User: The target is the protease subunit of the ATP-dependent protease ClpP from Undibacterium.

Target sequence: MRRLLSTILLSSAALLSANHAYAMTILRLDTNLILYGKVLPEDLAPFRQEISRSPVKHVVLAESPGGDLRSAYGIADLIRKNHLNTSVKGFCVSSCAIMFMAGEQRQIIEEKTYKKTILGFHAPHNKETKEIAVDGVPRLREYLLKTSGGKFPPELLDKAMNIRDASDMLIFYYPEEGKQSVWFCPANARPRPKGCEKLDGDALSAGIITTLARLDVSTLDPKPEAEKPAEEKADPIEKSVEK

Starting nanobody, numbered sequentially like the target: QVQLQESGGGLVQAGGSLRLSCAASGGTSTILVMAWFRQAPGKAREFAAGIDWNGGSTDYEDSVKGRFTISRDNAKNTMYLQMNSLKPEDTAVYYCAAKVAYVDRRRSIFDFTDYWGKGTQVTVSS

Modelled complex:
Amino acid sequence: MRRLLSTILLSSAALLSANHAYAMTILRLDTNLILYGKVLPEDLAPFRQEISRSPVKHVVLAESPGGDLRSAYGIADLIRKNHLNTSVKGFCVSSCAIMFMAGEQRQIIEEKTYKKTILGFHAPHNKETKEIAVDGVPRLREYLLKTSGGKFPPELLDKAMNIRDASDMLIFYYPEEGKQSVWFCPANARPRPKGCEKLDGDALSAGIITTLARLDVSTLDPKPEAEKPAEEKADPIEKSVEK
Amino acid sequence: QVQLQESGGGLVQAGGSLRLSCAASGGTSTILVMAWFRQAPGKAREFAAGIDWNGGSTDYEDSVKGRFTISRDNAKNTMYLQMNSLKPEDTAVYYCAAKVAYVDRRRSIFDFTDYWGKGTQVTVSS
Repeated sequence: MRRLLSTILLSSAALLSANHAYAMTILRLDTNLILYGKVLPEDLAPFRQEISRSPVKHVVLAESPGGDLRSAYGIADLIRKNHLNTSVKGFCVSSCAIMFMAGEQRQIIEEKTYKKTILGFHAPHNKETKEIAVDGVPRLREYLLKTSGGKFPPELLDKAMNIRDASDMLIFYYPEEGKQSVWFCPANARPRPKGCEKLDGDALSAGIITTLARLDVSTLDPKPEAEKPAEEKADPIEKSVEK
Repeated sequence: QVQLQESGGGLVQAGGSLRLSCAASGGTSTILVMAWFRQAPGKAREFAAGIDWNGGSTDYEDSVKGRFTISRDNAKNTMYLQMNSLKPEDTAVYYCAAKVAYVDRRRSIFDFTDYWGKGTQVTVSS
């Protein structure tokens, strides 16, 4: 009981994630910009400023539920205009996926910790009413076809665009081990993705990612100042010899 | 590696004010978000206010909106919570929390880690 309650409380507290209504966080690591969290209308201007302040080559989209569509398209335009690469860390869904698709090279971050990667697509919707923004569908469909090099399968696009609930989503799932998979997840599907409808396809053939090679984390940190201590494996042979 | 130290808690009459501080030390250059959580006796810990560390955008739980103001001083790596018009139901332990990007090139680790302070007691008497 105590451990379950403590775990539940810590899980709720761990929602220091992008689910709160504060603006997207931008963290610069040398030529890499990490965009963390929810996209708000005011996020385009800070992103433009960071692109202009000093050289950027790469945008990491990290744990983002998406958000404001206009801002996301604006950020996407800047990513494309400046020939930036994109990668995903954790999840990137909805308007976040719009920004991800703007990358010239599109990759999944090399992950040694037990984590899954999710890229999710669905039709635009009105934030207030939760109704599908039908007028926005043709633009998004055309954008995804263009940025995927025409490879985004029509039947998968139809699944993403012809949704009944704003939380329905087409998910490209990249597990810690094993093959990529594609799922259509209705809003009420549980658990995810196991309770969703599995579909044929994969992220590479659909033009979502440009390579199966995962991006090496070493390209993100210009300094070797790791803050999380970890015990390194001792080399038993070297220790034996010196004794 | 990030250490969070709260201060400014105490006993105050209803209608009064308190200002909490949370000083962050260690690898603070990679802080993404800081927030205040609170836990009333017998209740679950709940979000009260948060601030995105770089851009300064804020968010508030409905019950404190208009009465509490979160702010930061990046030069001092310190977050503040100004609490006005305090009510007895604001009585809780207030925790500082930070979400930090952790990168270890040698082990190929890129993760987001939450750090917590030990908490500071706020008691509002009627």

Advisor: Every structure and outcome here is a computed prediction, with no binding measurements behind it.

User: With the starting design as the reference, the binder's Ala97 in CDR3 rests against target Leu16. How would you describe the predicted impact of isoleucine in place of Ala97 on binding?

Advisor: Negative, most likely. Ile97 still meets target Leu16, but the binder shifts, perhaps because the branched side chain needs more room.

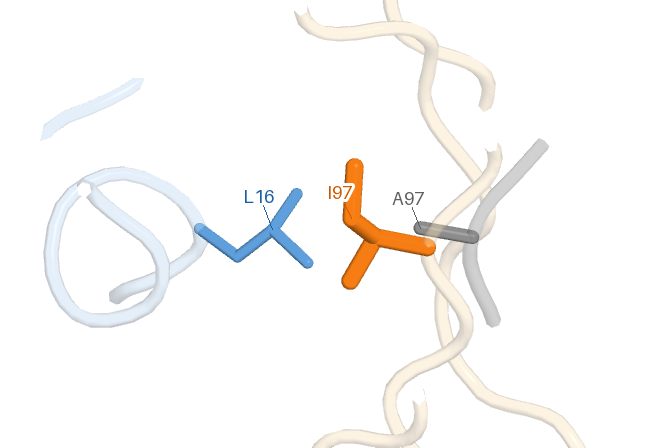
Isoleucine in place of Ala97 beside target Leu16, with the old side chain gray, the new one orange and target residues blue. Each close-up shows one of several predicted models, with close polar atoms joined by dashes; the discussion ignores those that don't recur across predictions.

User: The binder's Val33 in CDR1 touches target Tyr22. What happens to predicted binding with glutamate in place of Val33?

Advisor: It probably deteriorates sharply. No reliable pose emerges, so any explanation is tentative, but a negative charge may be poorly accommodated beside that aromatic ring.

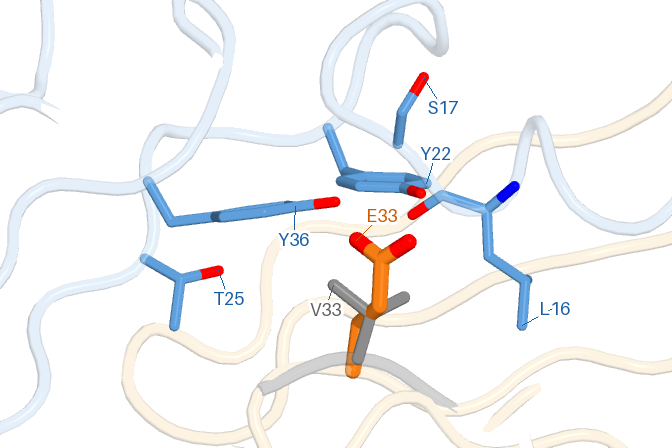
Glutamate in place of Val33, overlaid on the reference pose near target Tyr22, Thr25 and Tyr36.

User: The binder's Asp52 in CDR2 also touches target Tyr22, and hydrogen-bonds to Thr25. Is the binder improved by arginine in place of Val33 plus asparagine in place of Asp52?

Advisor: It appears so, by a wide margin, and this variant becomes the reference. In a shifted pose, Arg33 lies along target Tyr22 and Tyr36, and both new residues hydrogen-bond to target Thr25 and the Ala23 backbone. This stretch seems to welcome hydrogen-bond donors, though the mutations' separate contributions are unknown.

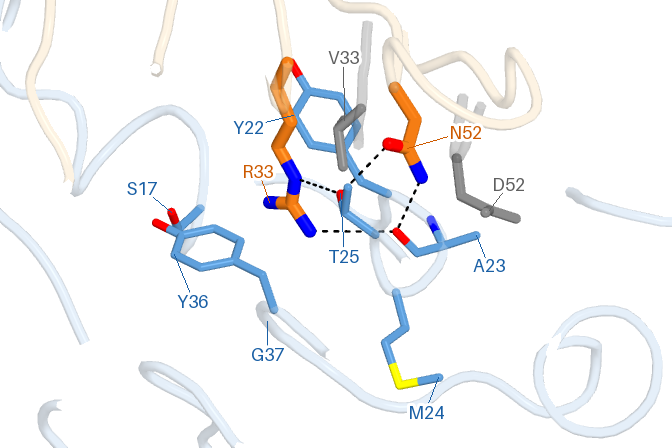
Arginine in place of Val33 and asparagine in place of Asp52, with target Tyr22, Ala23, Thr25 and Tyr36.

User: The binder's Asp114 in CDR3 sits against target Ala13. Is a variant with glycine in place of Asp114 predicted to bind worse?

Advisor: Yes, worse, the prediction says. Gly114 makes no lasting contact, the pose moves, and binder Phe110 loses target Ile109. Glycine may loosen the base of the loop.

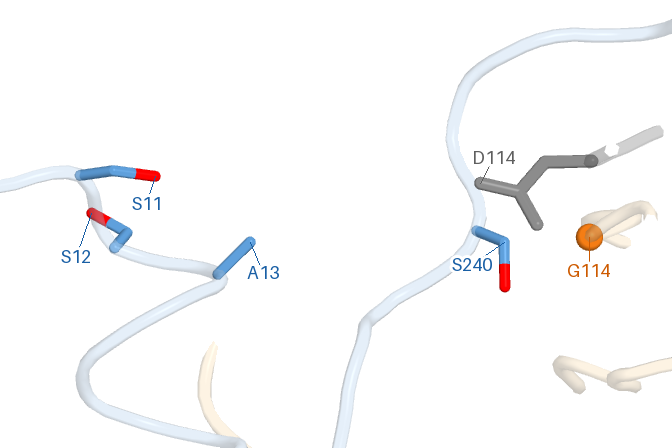
Glycine in place of Asp114, near target Ser12 and Ala13.

User: The binder's Leu32 in CDR1 nestles among target Thr25, Leu27 and Tyr36. Does phenylalanine in place of Leu32, together with glycine in place of Asp114, outperform the reference?

Advisor: No, it is predicted to underperform. Phe32 keeps leucine's partners, Gly114 again lacks a steady one, and binder Asp59 loses its hydrogen bond to target His20. The glycine is unfavorable alone, so phenylalanine may not be at fault, but it brings no rescue.

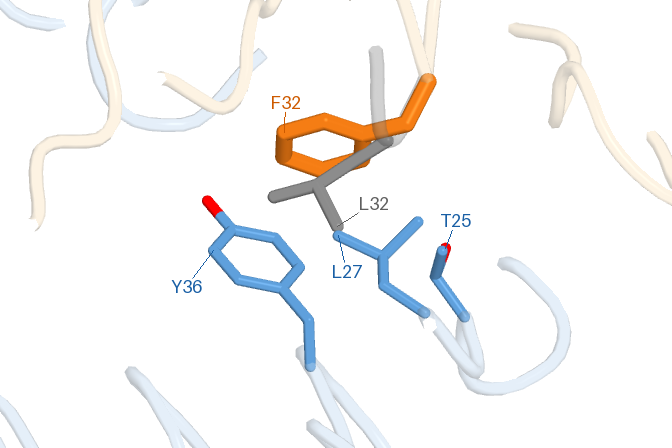
Phenylalanine in place of Leu32, among target Thr25, Leu27 and Tyr36.

User: The binder's Ser29 in CDR1 has no consistent target contact. Does glycine in place of Ser29 strengthen or weaken the modelled complex?

Advisor: It strengthens the modelled complex, and this variant becomes the reference. The contacts don't explain why: Gly29 has no steady partner either, and the bond from binder Asp59 to target His20 disappears as the pose shifts. Glycine might let the loop settle more comfortably.

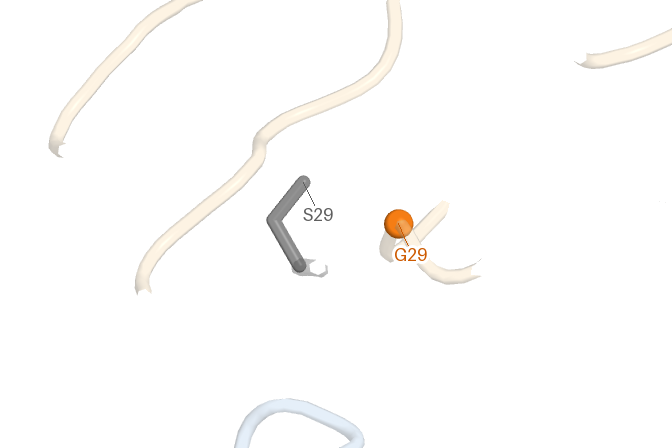
Glycine in place of Ser29, with no target residue close enough to draw.

User: The binder's Leu32 still meets target Thr25, Leu27 and Tyr36, while its Ile109 in CDR3 grazes target Val217. How would you describe the impact of glycine in place of Leu32 plus phenylalanine in place of Ile109?

Advisor: Strongly negative, most likely. The binder adopts a different pose, with Gly32 only skimming target Thr25 to Leu27 and Phe109 against target Thr113. Losing leucine's hydrophobic bulk is a plausible cause, though either mutation could contribute.

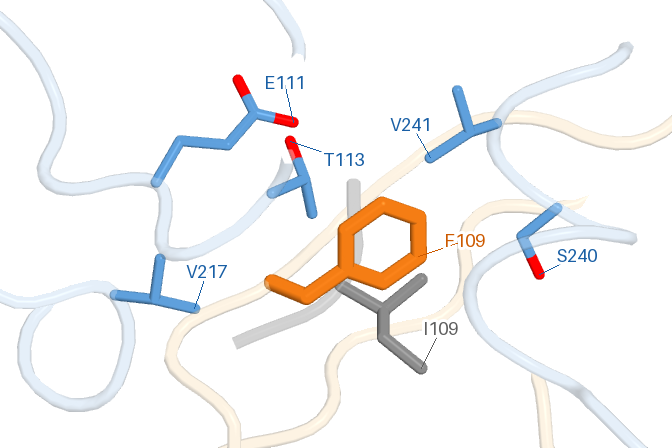
Phenylalanine in place of Ile109, near target Thr113 and Val217.

User: The binder's Arg33 touches target Tyr22 and Tyr36 and hydrogen-bonds to the Ser17 and Ala23 backbones. Its Asn52 also meets target Tyr22 and the Ala23 backbone. What happens with lysine in place of Arg33 and glutamine in place of Asn52?

Advisor: Predicted binding stays about level, so the reference stands. Lys33 keeps both tyrosines and bonds to the target backbone at Leu16 and Ser17. Gln52 bonds to target Thr25 and the backbone at Ala23 and Met24. Similar donors seem able to do the same job through rearranged bonds.

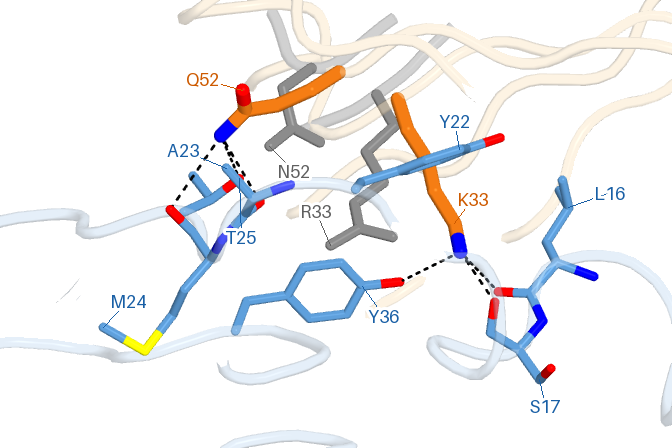
Lysine in place of Arg33 and glutamine in place of Asn52, with target Leu16, Ser17 and Tyr22 to Thr25.

User: The binder's Arg107 in CDR3 has no steady partner, unlike its Leu32 beside target Leu27 and Tyr36. Is the binder improved by tryptophan in place of both Leu32 and Arg107?

Advisor: It appears not; predicted binding worsens greatly, and no dependable pose is found. Tryptophan may be too large for leucine's site, but the CDR3 mutation could also be responsible.

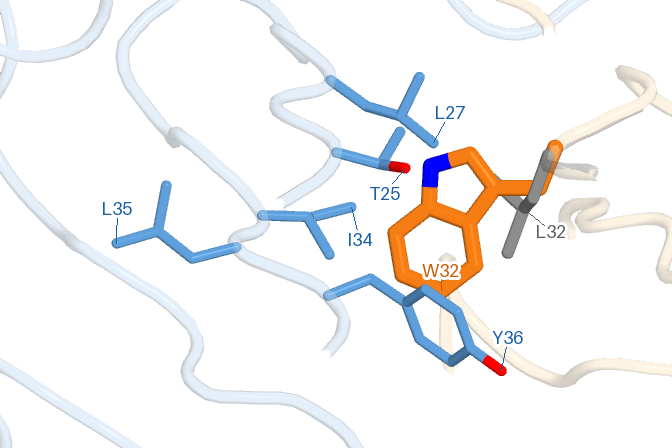
Tryptophan in place of Leu32, overlaid on the reference pose near target Thr25, Leu27 and Tyr36.

User: The binder's Thr30 in CDR1 brushes target Leu27, and its Val103 in CDR3 brushes target Leu29. Is a variant with glutamate in place of Thr30 and methionine in place of Val103 expected to bind worse?

Advisor: Yes, it is expected to bind worse. Each longer side chain meets its leucine more fully, but binder Arg33 loses its bond to the target Ala23 backbone, and binder Arg105 trades target Leu29 and Val217 for Asp221. The local gains may come at the neighbors' expense.

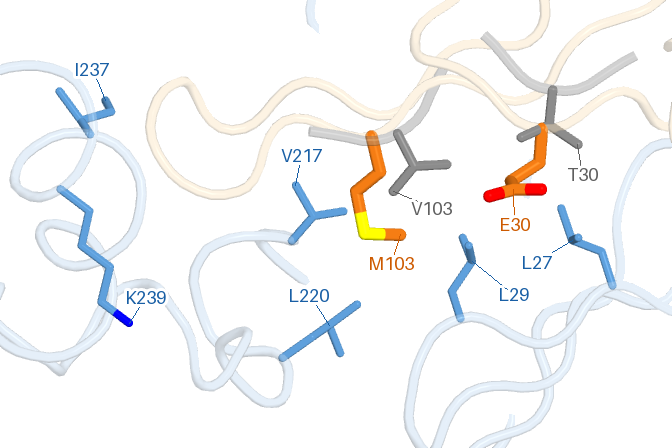
Glutamate in place of Thr30 and methionine in place of Val103, with target Leu27 and Leu29.

User: Does alanine in place of the binder's Leu32, which contacts target Thr25, Leu27 and Tyr36, outperform the reference?

Advisor: No, it underperforms in the prediction. Ala32 reaches only target Leu27, the pose shifts, and binder Arg105 loses its salt bridge to target Asp30. This lone mutation suggests the site needs more hydrophobic bulk than a methyl group supplies.

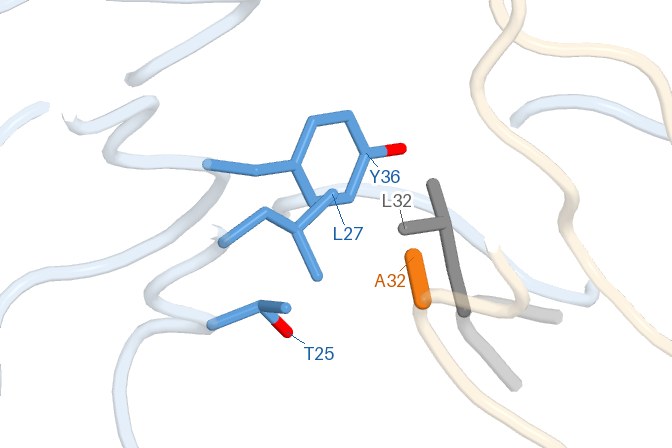
Alanine in place of Leu32, beside target Thr25, Leu27 and Tyr36.

User: In CDR2, the binder's Gly55 has no stable contact and its Ser57 hydrogen-bonds to the target Ala23 backbone. Does lysine in place of both Gly55 and Ser57 strengthen or weaken the computed complex?

Advisor: It strengthens the computed complex, making this variant the reference. Lys55 forms a salt bridge with target Asp43, bonds to the Met24 backbone and touches Glu242. Lys57 pairs with target Glu42 and lies against Tyr22 and Leu40. Long, positive side chains probably suit this acidic patch, although neither is tested alone.

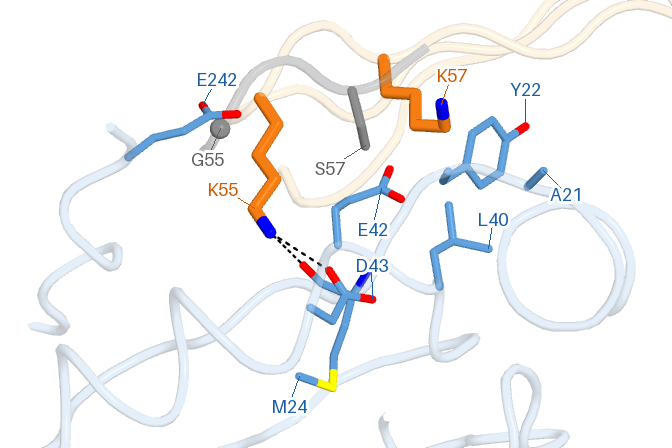
Lysine in place of Gly55 and Ser57, with target Tyr22, Met24, Glu42 and Asp43.

User: The binder's Asn54 in CDR2 touches target Lys239. Its Phe110 in CDR3 sits among target Ile34, Val60, Lys89, Ile109 and Val217. How would you describe the impact of histidine in place of Asn54 plus tyrosine in place of Phe110?

Advisor: Very negative, most likely. His54 finds no steady partner. Tyr110 keeps target Ile34 and a backbone hydrogen bond to Lys89 but loses the other packing. Its hydroxyl may be unwelcome in this largely hydrophobic pocket, though histidine could share the blame.

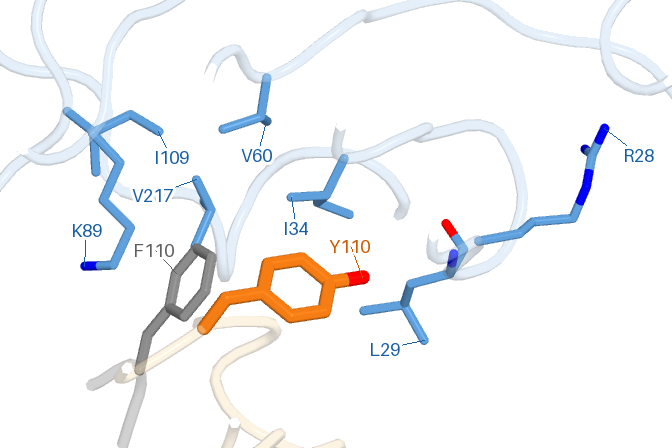
Tyrosine in place of Phe110, with target Ile34, Val60, Lys89, Ile109 and Val217.

User: The binder's Ile51 in CDR2 only grazes target Tyr22, and its Asn54 meets target Lys239. What happens with aspartate in place of Ile51 and leucine in place of Asn54?

Advisor: Binding is predicted to deteriorate badly. Asp51 remains marginal and Leu54 moves to target Thr25, while binder Arg33 and Lys55 lose their bonds to target Thr25 and Met24, respectively. Position 51 usually faces a nanobody's core, so a charge there may distort the loop, but the mutations' effects can't be separated.

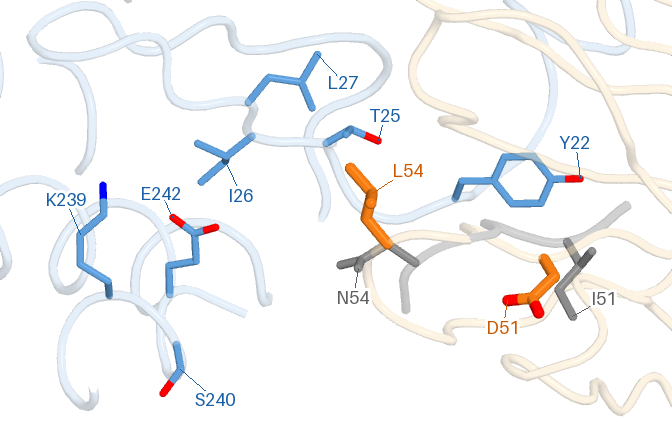
Aspartate in place of Ile51 and leucine in place of Asn54, near target Tyr22, Thr25 and Lys239.

User: In CDR3, the binder's Asp111 lies near the like-charged target Glu111, and its Phe112 contacts target Tyr36, Ala62, Glu63 and Lys89. Is the binder improved by glutamate in place of Asp111 plus tryptophan in place of Phe112?

Advisor: It appears not; predicted binding is much worse, with no trustworthy pose. Glutamate retains the negative charge and tryptophan may overfill the site, but both explanations are guesses.

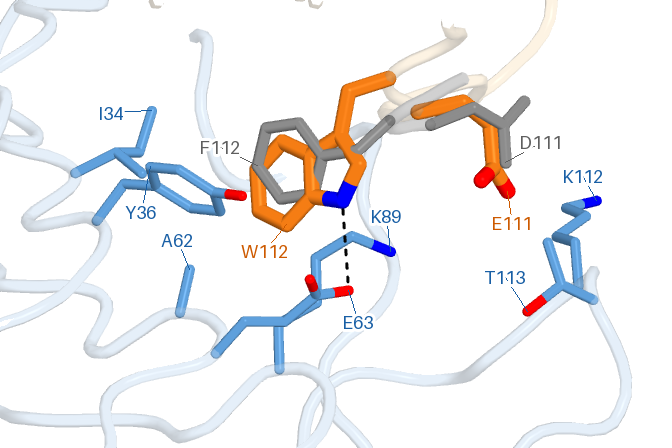
Glutamate in place of Asp111 and tryptophan in place of Phe112, near target Tyr36, Ala62, Glu63 and Lys89.

User: The binder's Val103 now touches target Ile237, and its Asp104 touches target Ala234, close to the like-charged Asp235. Is a variant with isoleucine in place of Val103 and tryptophan in place of Asp104 predicted to bind worse?

Advisor: Yes, the prediction is worse. Ile103 only skims target Leu29, Ile34 and Val217, Trp104 has no lasting contact, and binder Arg105 loses its packing and backbone bond with target Asp235. A weaker hold on the target's tail may outweigh any relief from repulsion.

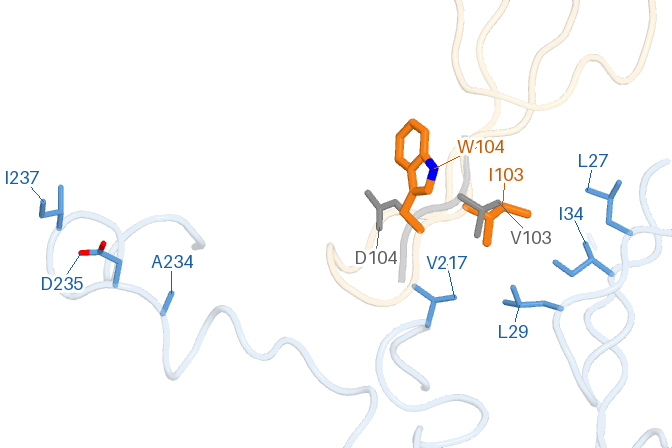
Isoleucine in place of Val103 and tryptophan in place of Asp104, near target Ala234, Asp235 and Ile237.

User: Which design comes out best, and what does this target want from a binder?

Advisor: The best carries Gly29, Arg33, Asn52, Lys55 and Lys57. It is predicted to bind far better than the starting design, with a confidently modelled interface.

Its sequence is: QVQLQESGGGLVQAGGSLRLSCAASGGTGTILRMAWFRQAPGKAREFAAGINWNKGKTDYEDSVKGRFTISRDNAKNTMYLQMNSLKPEDTAVYYCAAKVAYVDRRRSIFDFTDYWGKGTQVTVSS

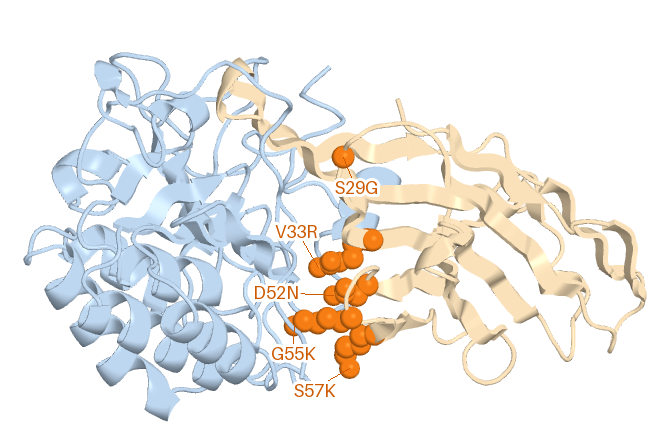
The final complex, with the target pale blue, the binder pale orange and side chains that differ from the start as orange spheres.

The predictions favor hydrogen-bond donors facing target Tyr22 to Thr25: arginine with asparagine at binder positions 33 and 52, or lysine with glutamine. They favor positive charge toward acidic residues, with binder Lys55 and Lys57 meeting target Asp43 and Glu42, and binder Arg105 meeting target Asp30, Asp221 and Asp235.

Hydrophobic contacts seem to need a close fit: binder Leu32 against target Leu27 and Tyr36, binder Phe110 in the pocket around target Ile34 and Val60, and binder Phe112 beside target Tyr36 and Ala62. Glycine is favored at binder position 29, for unclear reasons.

On the binder, single mutations argue against glutamate at 33, alanine at 32, isoleucine at 97 and glycine at 114. Paired mutations suggest, less firmly, avoiding aspartate at 51, replacement of Asn54, and bulkier side chains at 32, 103, 110 and 112.